Biochemist: The target is a bacterial polyketide cyclase: MRFESSIEINGPVKKVWELIDKLEEWPQWMPSIKKIERVSKGPLVVGSQLSVTAKVSGLTVTLLMTVTEFVPEKAVVMNGKALGTNLTRFYNLEPVNGKTKVTIGGDVSGALALMACRGGRKVSAEIAQAAKKKVEESA

The starting design is a 73-residue minibinder: SEIEEIEEAIERGDYAAALRKAARYLKKRGNEELARQVEWQLEANEDSDPDEPPVRFFLKVAAREVLKRIKAN

The two are predicted to dock like this:
């Protein structure tokens, strides 16, 4: 079950990436992300593991997420599996005429897919708006 | 038995208790990975009202899924 939200940010892709690539800082500006902690040691690379805590509509969940793509100025993808549910989260950047199109979403399957899709859609839209606000305020 | 205790907690609708019992069972059986996943959800919601609809529904599904996985082993 796939969900996504797109937004155009008035800023170059490099500026948007500088915000996005600091995953441990996400709780400081993403409304629904309460906590991100490194579980694996070392620099953030494909294979790095993070514990991500999110609160959506009164429910708080914590997932172990593994980075599966980390492509500067283009993409971050993370996968998590918990309690019979599989979740992919993606954050894609595309330069468009000196601006940036950001697409944030995921894919969910398993026992909690319907609830997770609804929550993930809401969180993705909120993060996209927060990223736009953060980048445009610093312009 | 320990599995019966988990089942009884689910039947009475005490899904947080069911998950706590399931986590202890999983640790005793050496399934540290699944036990840790269960503990994370209990920790994430420890200050929440377990009877509030989104929390209660989540805990119910989680307890049933964990019990299903316990019984499959």
């Amino acid at each position: 079950m796939r969900f996504e939200s797109s937004i155009e940010i008035n800023g170059p892709v490099k500026k948007v990436w500088e915000l996005i690539d600091k995953l441990e800082e996400w709780p400081q500006w993403m409304p629904s992300i309460k906590k991100i902690e490194r579980v694996s040691k070392g620099p953030l690379v494909v294979g790095s593991q993070l514990s991500v805590t999110a609160k959506v509509s009164g429910l708080t969940v914590t997932l172990l997420m593994t980075v599966t793509e980390f492509v500067p100025e283009k993409a971050v993808v993370m996968n998590g599996k918990a309690l019979g549910t599989n979740l992919t989260r993606f954050y894609n950047l595309e330069p468009v005429n000196g601006k940036t199109k950001v697409t944030i979403g995921g894919d969910v399957s398993g026992a909690l897919a319907l609830m997770a899709c609804r929550g993930g859609r809401k969180v993705s839209a909120e993060i996209a708006q927060a990223a736009k606000k953060k980048v445009e305020e610093s312009a | 038995s320990e599995i019966e205790e988990i089942e009884e907690a689910i039947e009475r609708g005490d899904y947080a208790a069911a998950l706590r019992k399931a986590a202890r069972y999983l640790k005793k059986r050496g399934n540290e990975e699944l036990a840790r996943q269960v503990e994370w959800q209990l920790e994430a919601n420890e200050d929440s009202d377990p009877d509030e609809p989104p929390v209660r529904f989540f805990l119910k599904v989680a307890a049933r899924e964990v019990l299903k996985r316990i019984k499959a082993n």

How does it sit?

Structural biologist: Its third and fourth helices lie against a target strand and nearby loops. Binder Gln41 and Asn45 hydrogen-bond to the backbone of target Thr62 and Thr60, while binder Phe58 meets target Leu59, Val61 and Leu112. All structures and binding outcomes here are computed, not measured.

Biochemist: The first trial changes alanine 16 to valine, away from the interface, and valine 38 to phenylalanine, where valine grazes target Leu83. Does this bring stronger binding?

Structural biologist: No, predicted binding weakens, so the starting design remains our reference, the best so far. No reliable pose emerges to explain why.

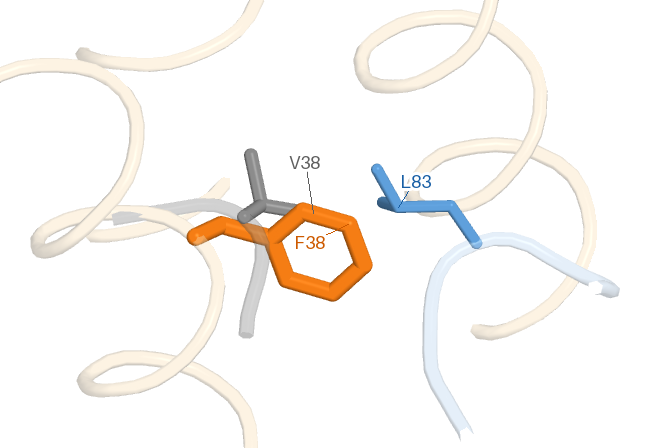
Valine 38 to phenylalanine beside target Leu83, with the old side chain gray, the new orange and target residues blue. Only one of the repeated predictions is pictured each time, with dashes for its possible hydrogen bonds; the text follows the consensus of the predictions, so the two can differ.

Biochemist: Binder Trp40 rests on target Thr62 and Leu64, and binder Phe57 on target Met115. Are tryptophan 40 to alanine and phenylalanine 57 to valine likely to make it stickier?

Structural biologist: No, binding is expected to stay about the same. The alanine only brushes Thr62, while the valine still meets Met115. Neither ring seems essential in this design.

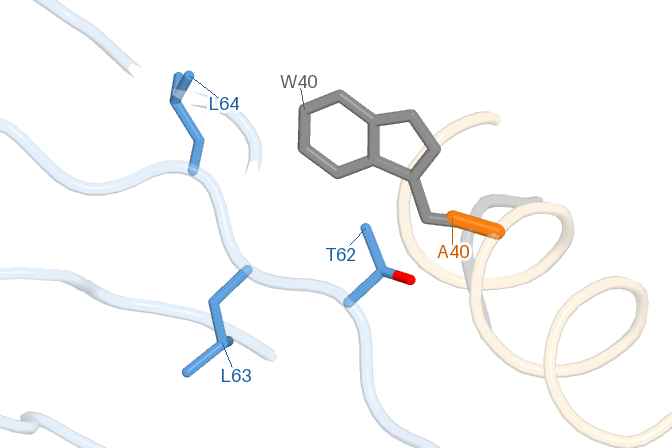
Tryptophan 40 to alanine beside target Thr62, Leu63 and Leu64.

Biochemist: What is your verdict on valine 38 to methionine, alanine 44 to leucine, proline 54 to valine and glutamate 65 to isoleucine? The alanine contacts target Thr60 and Val61, the glutamate Leu83 and Gly84; the others touch lightly.

Structural biologist: Unfavourable; predicted binding goes down. The placement is uncertain, but leucine may crowd the target strand.

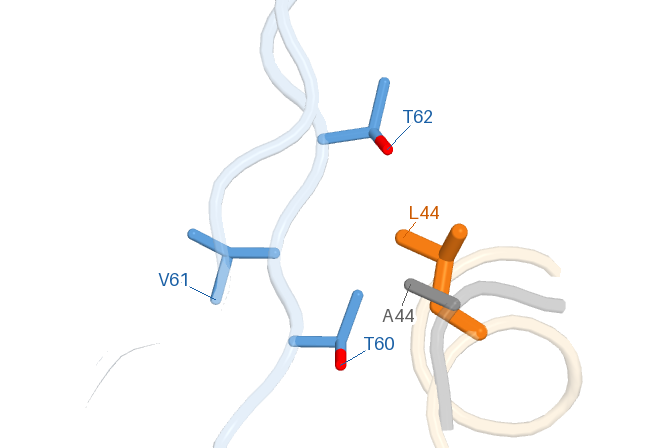
Alanine 44 to leucine beside target Thr60, Val61 and Thr62.

Biochemist: Binder Val61 sits against target Ala111 and Leu112. Does valine 61 to phenylalanine, with valine 38 to tryptophan, improve or worsen binding?

Structural biologist: It worsens predicted binding, leaving no convincing pose. Two large rings may exceed the available room.

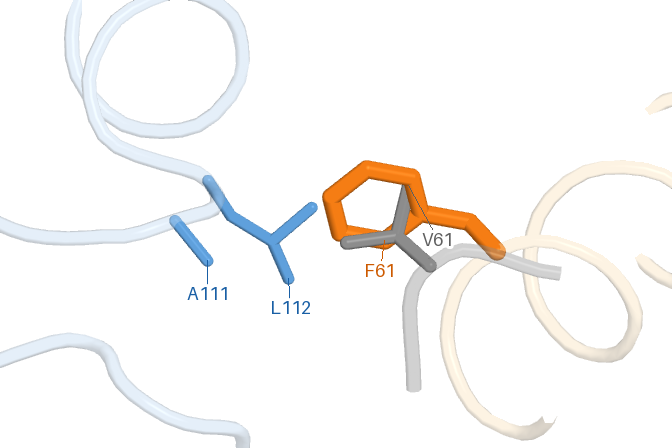
Valine 61 to phenylalanine beside target Ala111 and Leu112.

Biochemist: How would proline 54 to arginine, phenylalanine 57 to proline, phenylalanine 58 to arginine and arginine 69 to methionine change the interaction? The phenylalanines cover target Leu59, Val61, Leu112 and Met115; the others make glancing contacts.

Structural biologist: It would weaken greatly in the model, with no dependable pose. Proline could distort the helix, and arginine would put charge against a hydrophobic patch.

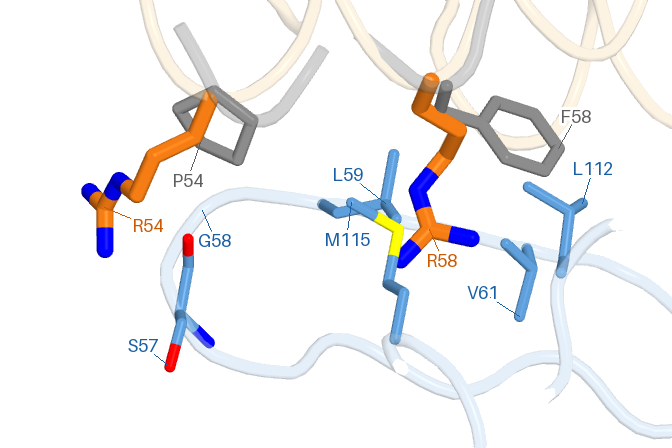
Phenylalanine 58 to arginine and proline 54 to arginine, overlaid on the earlier pose near target Leu59, Val61, Leu112 and Met115.

Biochemist: Binder Gln37 contacts target Ala82 and hydrogen-bonds to Leu83's backbone. What do you expect from glutamine 37 to alanine, with glutamate 33 to serine and arginine 69 to tyrosine at the fringe?

Structural biologist: Binding is predicted to fall below the reference. No clear pose results, though losing that hydrogen bond may contribute.

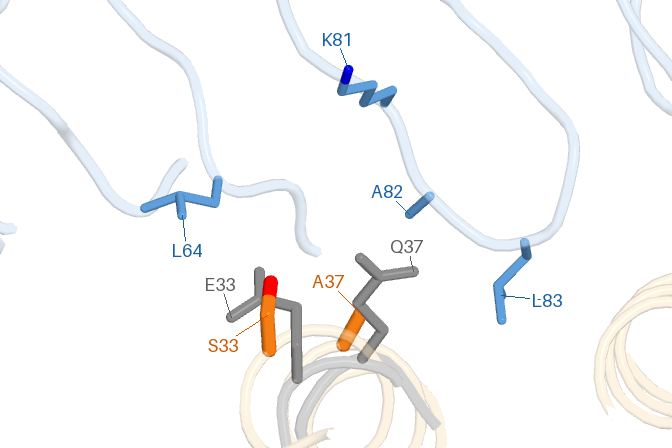
Glutamine 37 to alanine and glutamate 33 to serine near target Leu64, Ala82 and Leu83.

Biochemist: Do alanine 44 to leucine, at target Thr60 and Val61, and glutamate 65 to methionine, at target Leu83 and Gly84, bring stronger binding?

Structural biologist: No, modelled binding weakens, without a settled pose. Both trials with this leucine also replace the glutamate, so either position could be responsible.

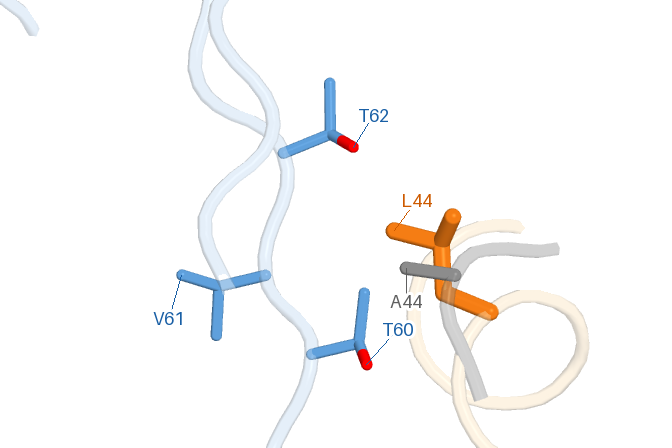
Alanine 44 to leucine against target Thr60, Val61 and Thr62.

Biochemist: Are leucine 34 to threonine, glutamine 37 to aspartate and proline 54 to isoleucine likely to make it stickier? The leucine skims target Leu83, the glutamine bonds to its backbone, and the proline grazes target Ser57, Leu59 and Met115.

Structural biologist: Yes, it is predicted to be stickier and becomes the reference. The isoleucine presses on Leu59, the aspartate meets target Ala82 and Leu83 without the hydrogen bond, and the threonine makes no lasting contact. Binder Trp40 also gains target Leu63. Added hydrophobic contact may outweigh the lost bond.

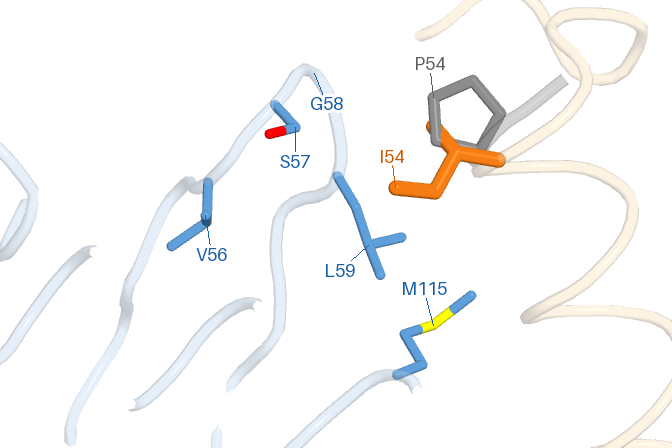
Proline 54 to isoleucine near target Ser57, Leu59 and Met115.

Biochemist: Your verdict on glutamate 32 to phenylalanine, valine 38 to phenylalanine, valine 55 to isoleucine and alanine 62 to leucine? Binder Glu32 is off the interface, Val38 and Ala62 graze target Leu83, and Val55 skims target Gly58 and Leu59.

Structural biologist: Favourable; computed binding goes up, and all four mutations carry forward. Binder Phe38, Leu62 and Gln41 now close around target Leu83, plausibly burying it better, while positions 32 and 55 gain no contacts. Binder Ala44 loses target Val61, and binder Val61 loses target Ala111. Phe38 appeared in a losing trial earlier, so its accompanying mutations seem to matter.

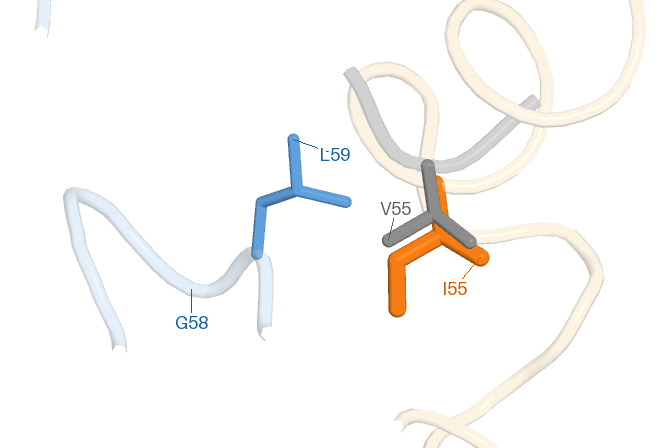
Valine 55 to isoleucine beside target Gly58 and Leu59.

Biochemist: Take tryptophan 40 to tyrosine, glutamine 41 to tyrosine, isoleucine 54 to tyrosine and glutamate 65 to tyrosine. Their target partners include Leu64, Thr62, Leu59 and Ala111, respectively. Does binding improve or worsen?

Structural biologist: It worsens sharply in the prediction, and the binder cannot be placed reliably. Losing the glutamine's backbone bond while adding bulky rings may spoil the fit.

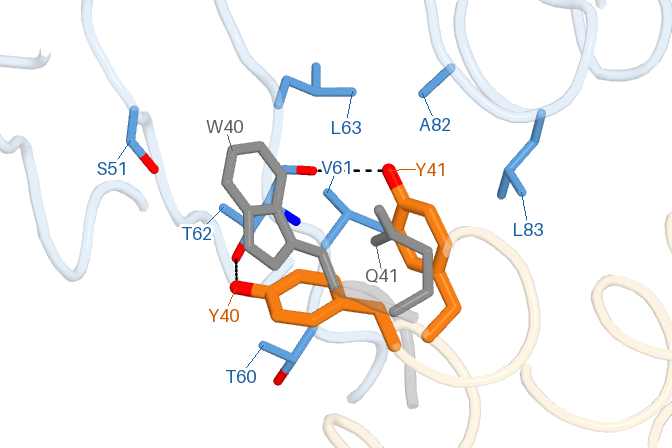
Glutamine 41 to tyrosine and tryptophan 40 to tyrosine near target Ser51, Thr62 and Leu83.

Biochemist: How would alanine 44 to glutamine, phenylalanine 58 to leucine and glutamate 65 to serine change the interaction? The alanine meets target Thr60, the phenylalanine the Leu59 patch, and the glutamate Gly84 and Ala111.

Structural biologist: It is predicted to weaken greatly, with no trustworthy pose. Leucine may underfill the patch, or glutamine may crowd the strand.

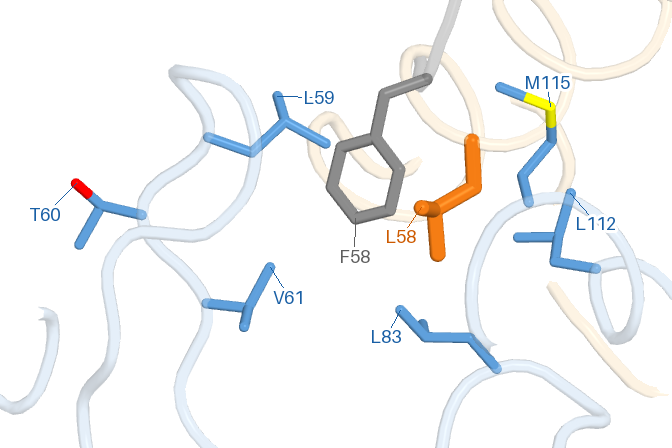
Phenylalanine 58 to leucine among target Leu59, Val61 and Leu112.

Biochemist: What do you expect from arginine 29 to lysine, off the interface, and arginine 69 to serine, where arginine just reaches target Gly84?

Structural biologist: Predicted binding improves, making this the reference. Neither new residue holds a target contact, so the contacts don't explain the gain.

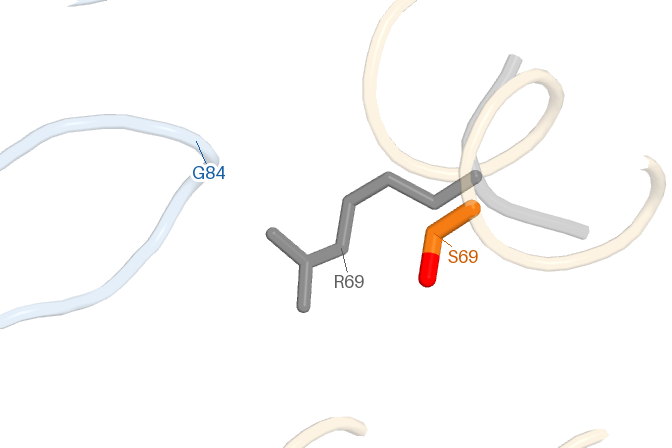
Arginine 69 to serine near target Gly84.

Biochemist: Do alanine 16 to leucine, phenylalanine 38 to valine, asparagine 45 to glutamine and isoleucine 54 to lysine bring stronger binding? The alanine has no target partner; the others engage target Leu83, Thr60 and Leu59, respectively.

Structural biologist: No, predicted binding weakens. The leucine stays off the interface, the glutamine keeps the Thr60 bond, and the lysine bonds to target Ser57's backbone. However, positions 38 and 41 loosen on Leu83 and position 54 leaves Leu59. New Leu83 contacts from binder Asp37 and Val66 apparently don't compensate.

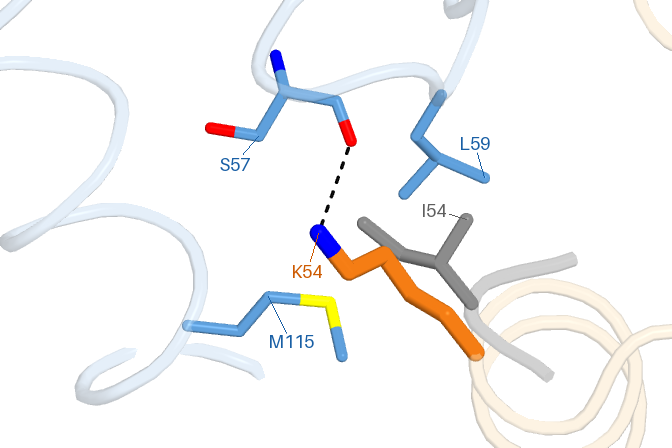
Isoleucine 54 to lysine near target Ser57, Leu59 and Met115.

Biochemist: Are asparagine 45 to threonine, at the bond to target Thr60, and leucine 62 to tryptophan, at target Leu83, likely to make it stickier?

Structural biologist: No, it is modelled as far less sticky. The binder sits differently, with the threonine on target Met115 and the tryptophan bonded to target Ser57's backbone. Perhaps the ring cannot fit beside Leu83.

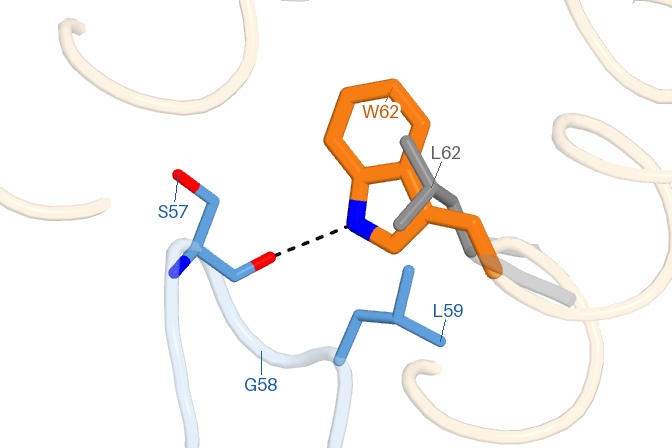
Leucine 62 to tryptophan near target Ser57, Gly58 and Leu59, with the old binder overlaid on the new pose.

Biochemist: Your verdict on arginine 36 to tyrosine, tryptophan 40 to histidine and isoleucine 55 to leucine? The arginine brushes target Leu64, the tryptophan spans Ser51 and Thr62 through Leu64, and the isoleucine now contacts Leu59.

Structural biologist: Very unfavourable; predicted binding drops steeply, and the pose is unresolved. Histidine may cover the strand less well, though no mutation is isolated.

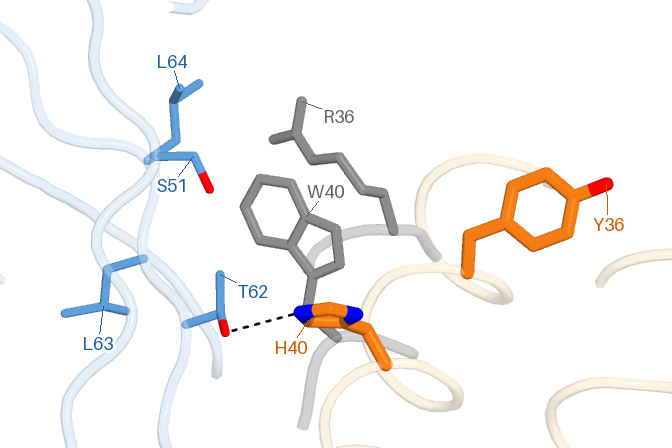
Tryptophan 40 to histidine and arginine 36 to tyrosine near target Ser51, Thr62, Leu63 and Leu64.

Biochemist: Binder Gln41 engages target Thr62 and Leu83, and binder Glu65 meets target Ala111. Do glutamine 41 to aspartate and glutamate 65 to tryptophan improve or worsen binding?

Structural biologist: They worsen predicted binding greatly, leaving no credible pose. Aspartate is shorter and cannot donate a side-chain hydrogen bond, and tryptophan may crowd the target loops.

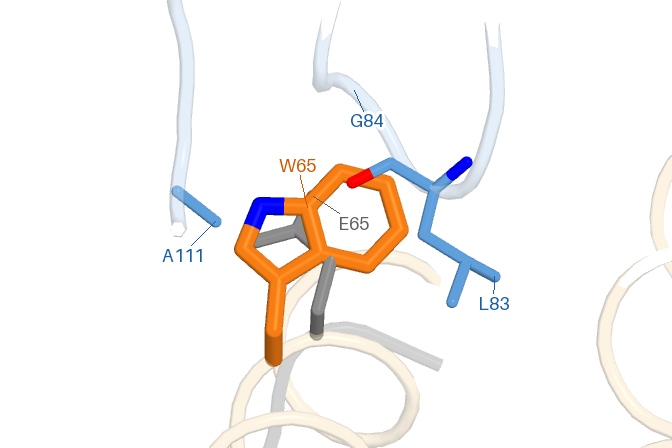
Glutamate 65 to tryptophan near target Leu83, Gly84 and Ala111.

Biochemist: How would aspartate 37 to leucine, asparagine 45 to methionine and leucine 62 to alanine change the interaction? They currently touch target Ala82, Thr60 and Leu83, respectively.

Structural biologist: It would be far weaker by prediction, with no definite placement. Removing both a backbone bond and cover for Leu83 could account for that.

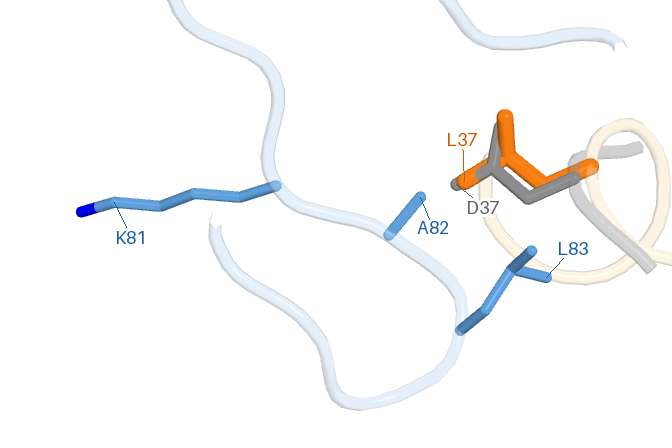
Aspartate 37 to leucine, overlaid on the earlier pose near target Lys81, Ala82 and Leu83.

Biochemist: At those same target contacts, what do you expect from aspartate 37 to leucine, phenylalanine 38 to valine, asparagine 45 to glutamine and leucine 62 to alanine?

Structural biologist: Expected binding falls far below the reference. The Ala82 contact and Thr60 bond survive, but the valine and alanine hardly reach Leu83, and binder Trp40 loses target Leu63. That again suggests burying Leu83 matters.

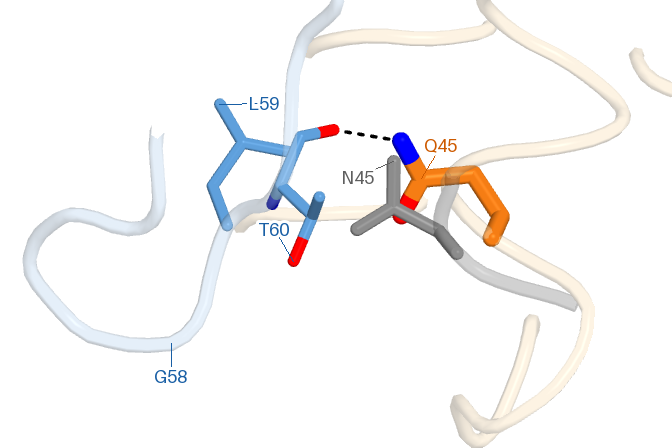
Asparagine 45 to glutamine beside target Gly58, Leu59 and Thr60.

Biochemist: Do tryptophan 40 to alanine, asparagine 45 to leucine and isoleucine 55 to valine bring stronger binding? The originals line the target strand between Leu59 and Leu64.

Structural biologist: No, computed binding weakens greatly, and no firm pose appears. The same alanine was tolerated in an earlier trial, so the lost Thr60 bond may matter more, or the tryptophan may have grown in importance.

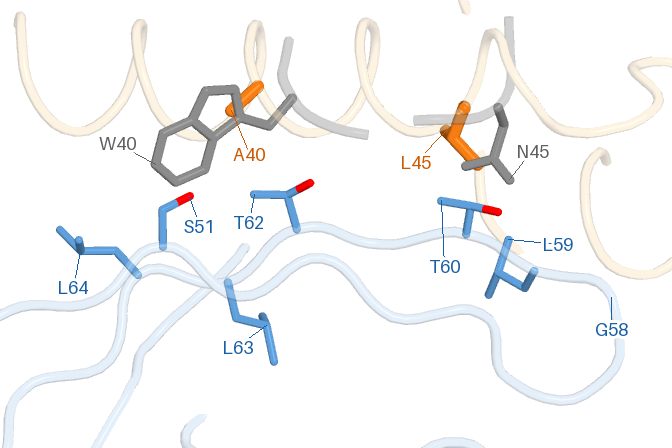
Tryptophan 40 to alanine and asparagine 45 to leucine near target Thr60, Thr62 and Leu64.

Biochemist: Which design is best overall?

Structural biologist: The reference that gained Lys29 and Ser69, on top of Phe32, Thr34, Asp37, Phe38, Ile54, Ile55 and Leu62. It has a confidently modelled interface and is predicted to bind far better than the start: SEIEEIEEAIERGDYAAALRKAARYLKKKGNFETARDFEWQLEANEDSDPDEPIIRFFLKVLAREVLKSIKAN

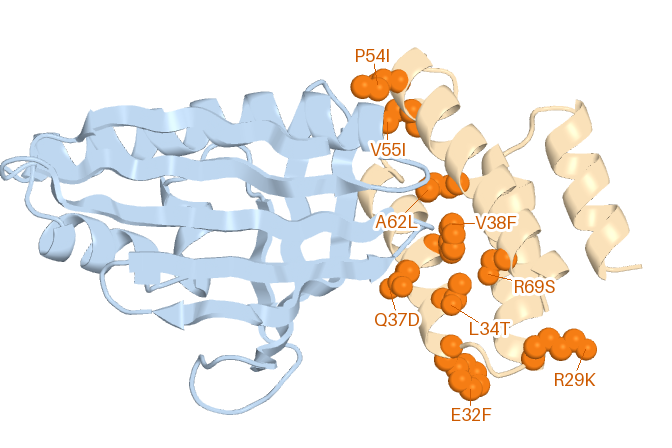
The final complex, with the target pale blue, the binder pale orange and mutated side chains as orange spheres.

Biochemist: What does this target want from a binder?

Structural biologist: The predictions favor hydrophobic cover in two places: binder Phe38 and Leu62 around target Leu83, and binder Ile54, Ile55, Phe58 and Val61 across the patch containing target Leu59 and Leu112. Along the target strand, they favor amides at binder positions 41 and 45 for backbone hydrogen bonds, a small residue at 44 and a broad ring at 40.

They disfavor shrinking the side chains around target Leu83, placing positive charge near target Leu59, and putting bulkier groups at binder positions 44 and 61 or tryptophan at 62. Every trial replacing binder Glu65 also fares worse. Because the mutations always come in groups, each single-position preference remains an inference.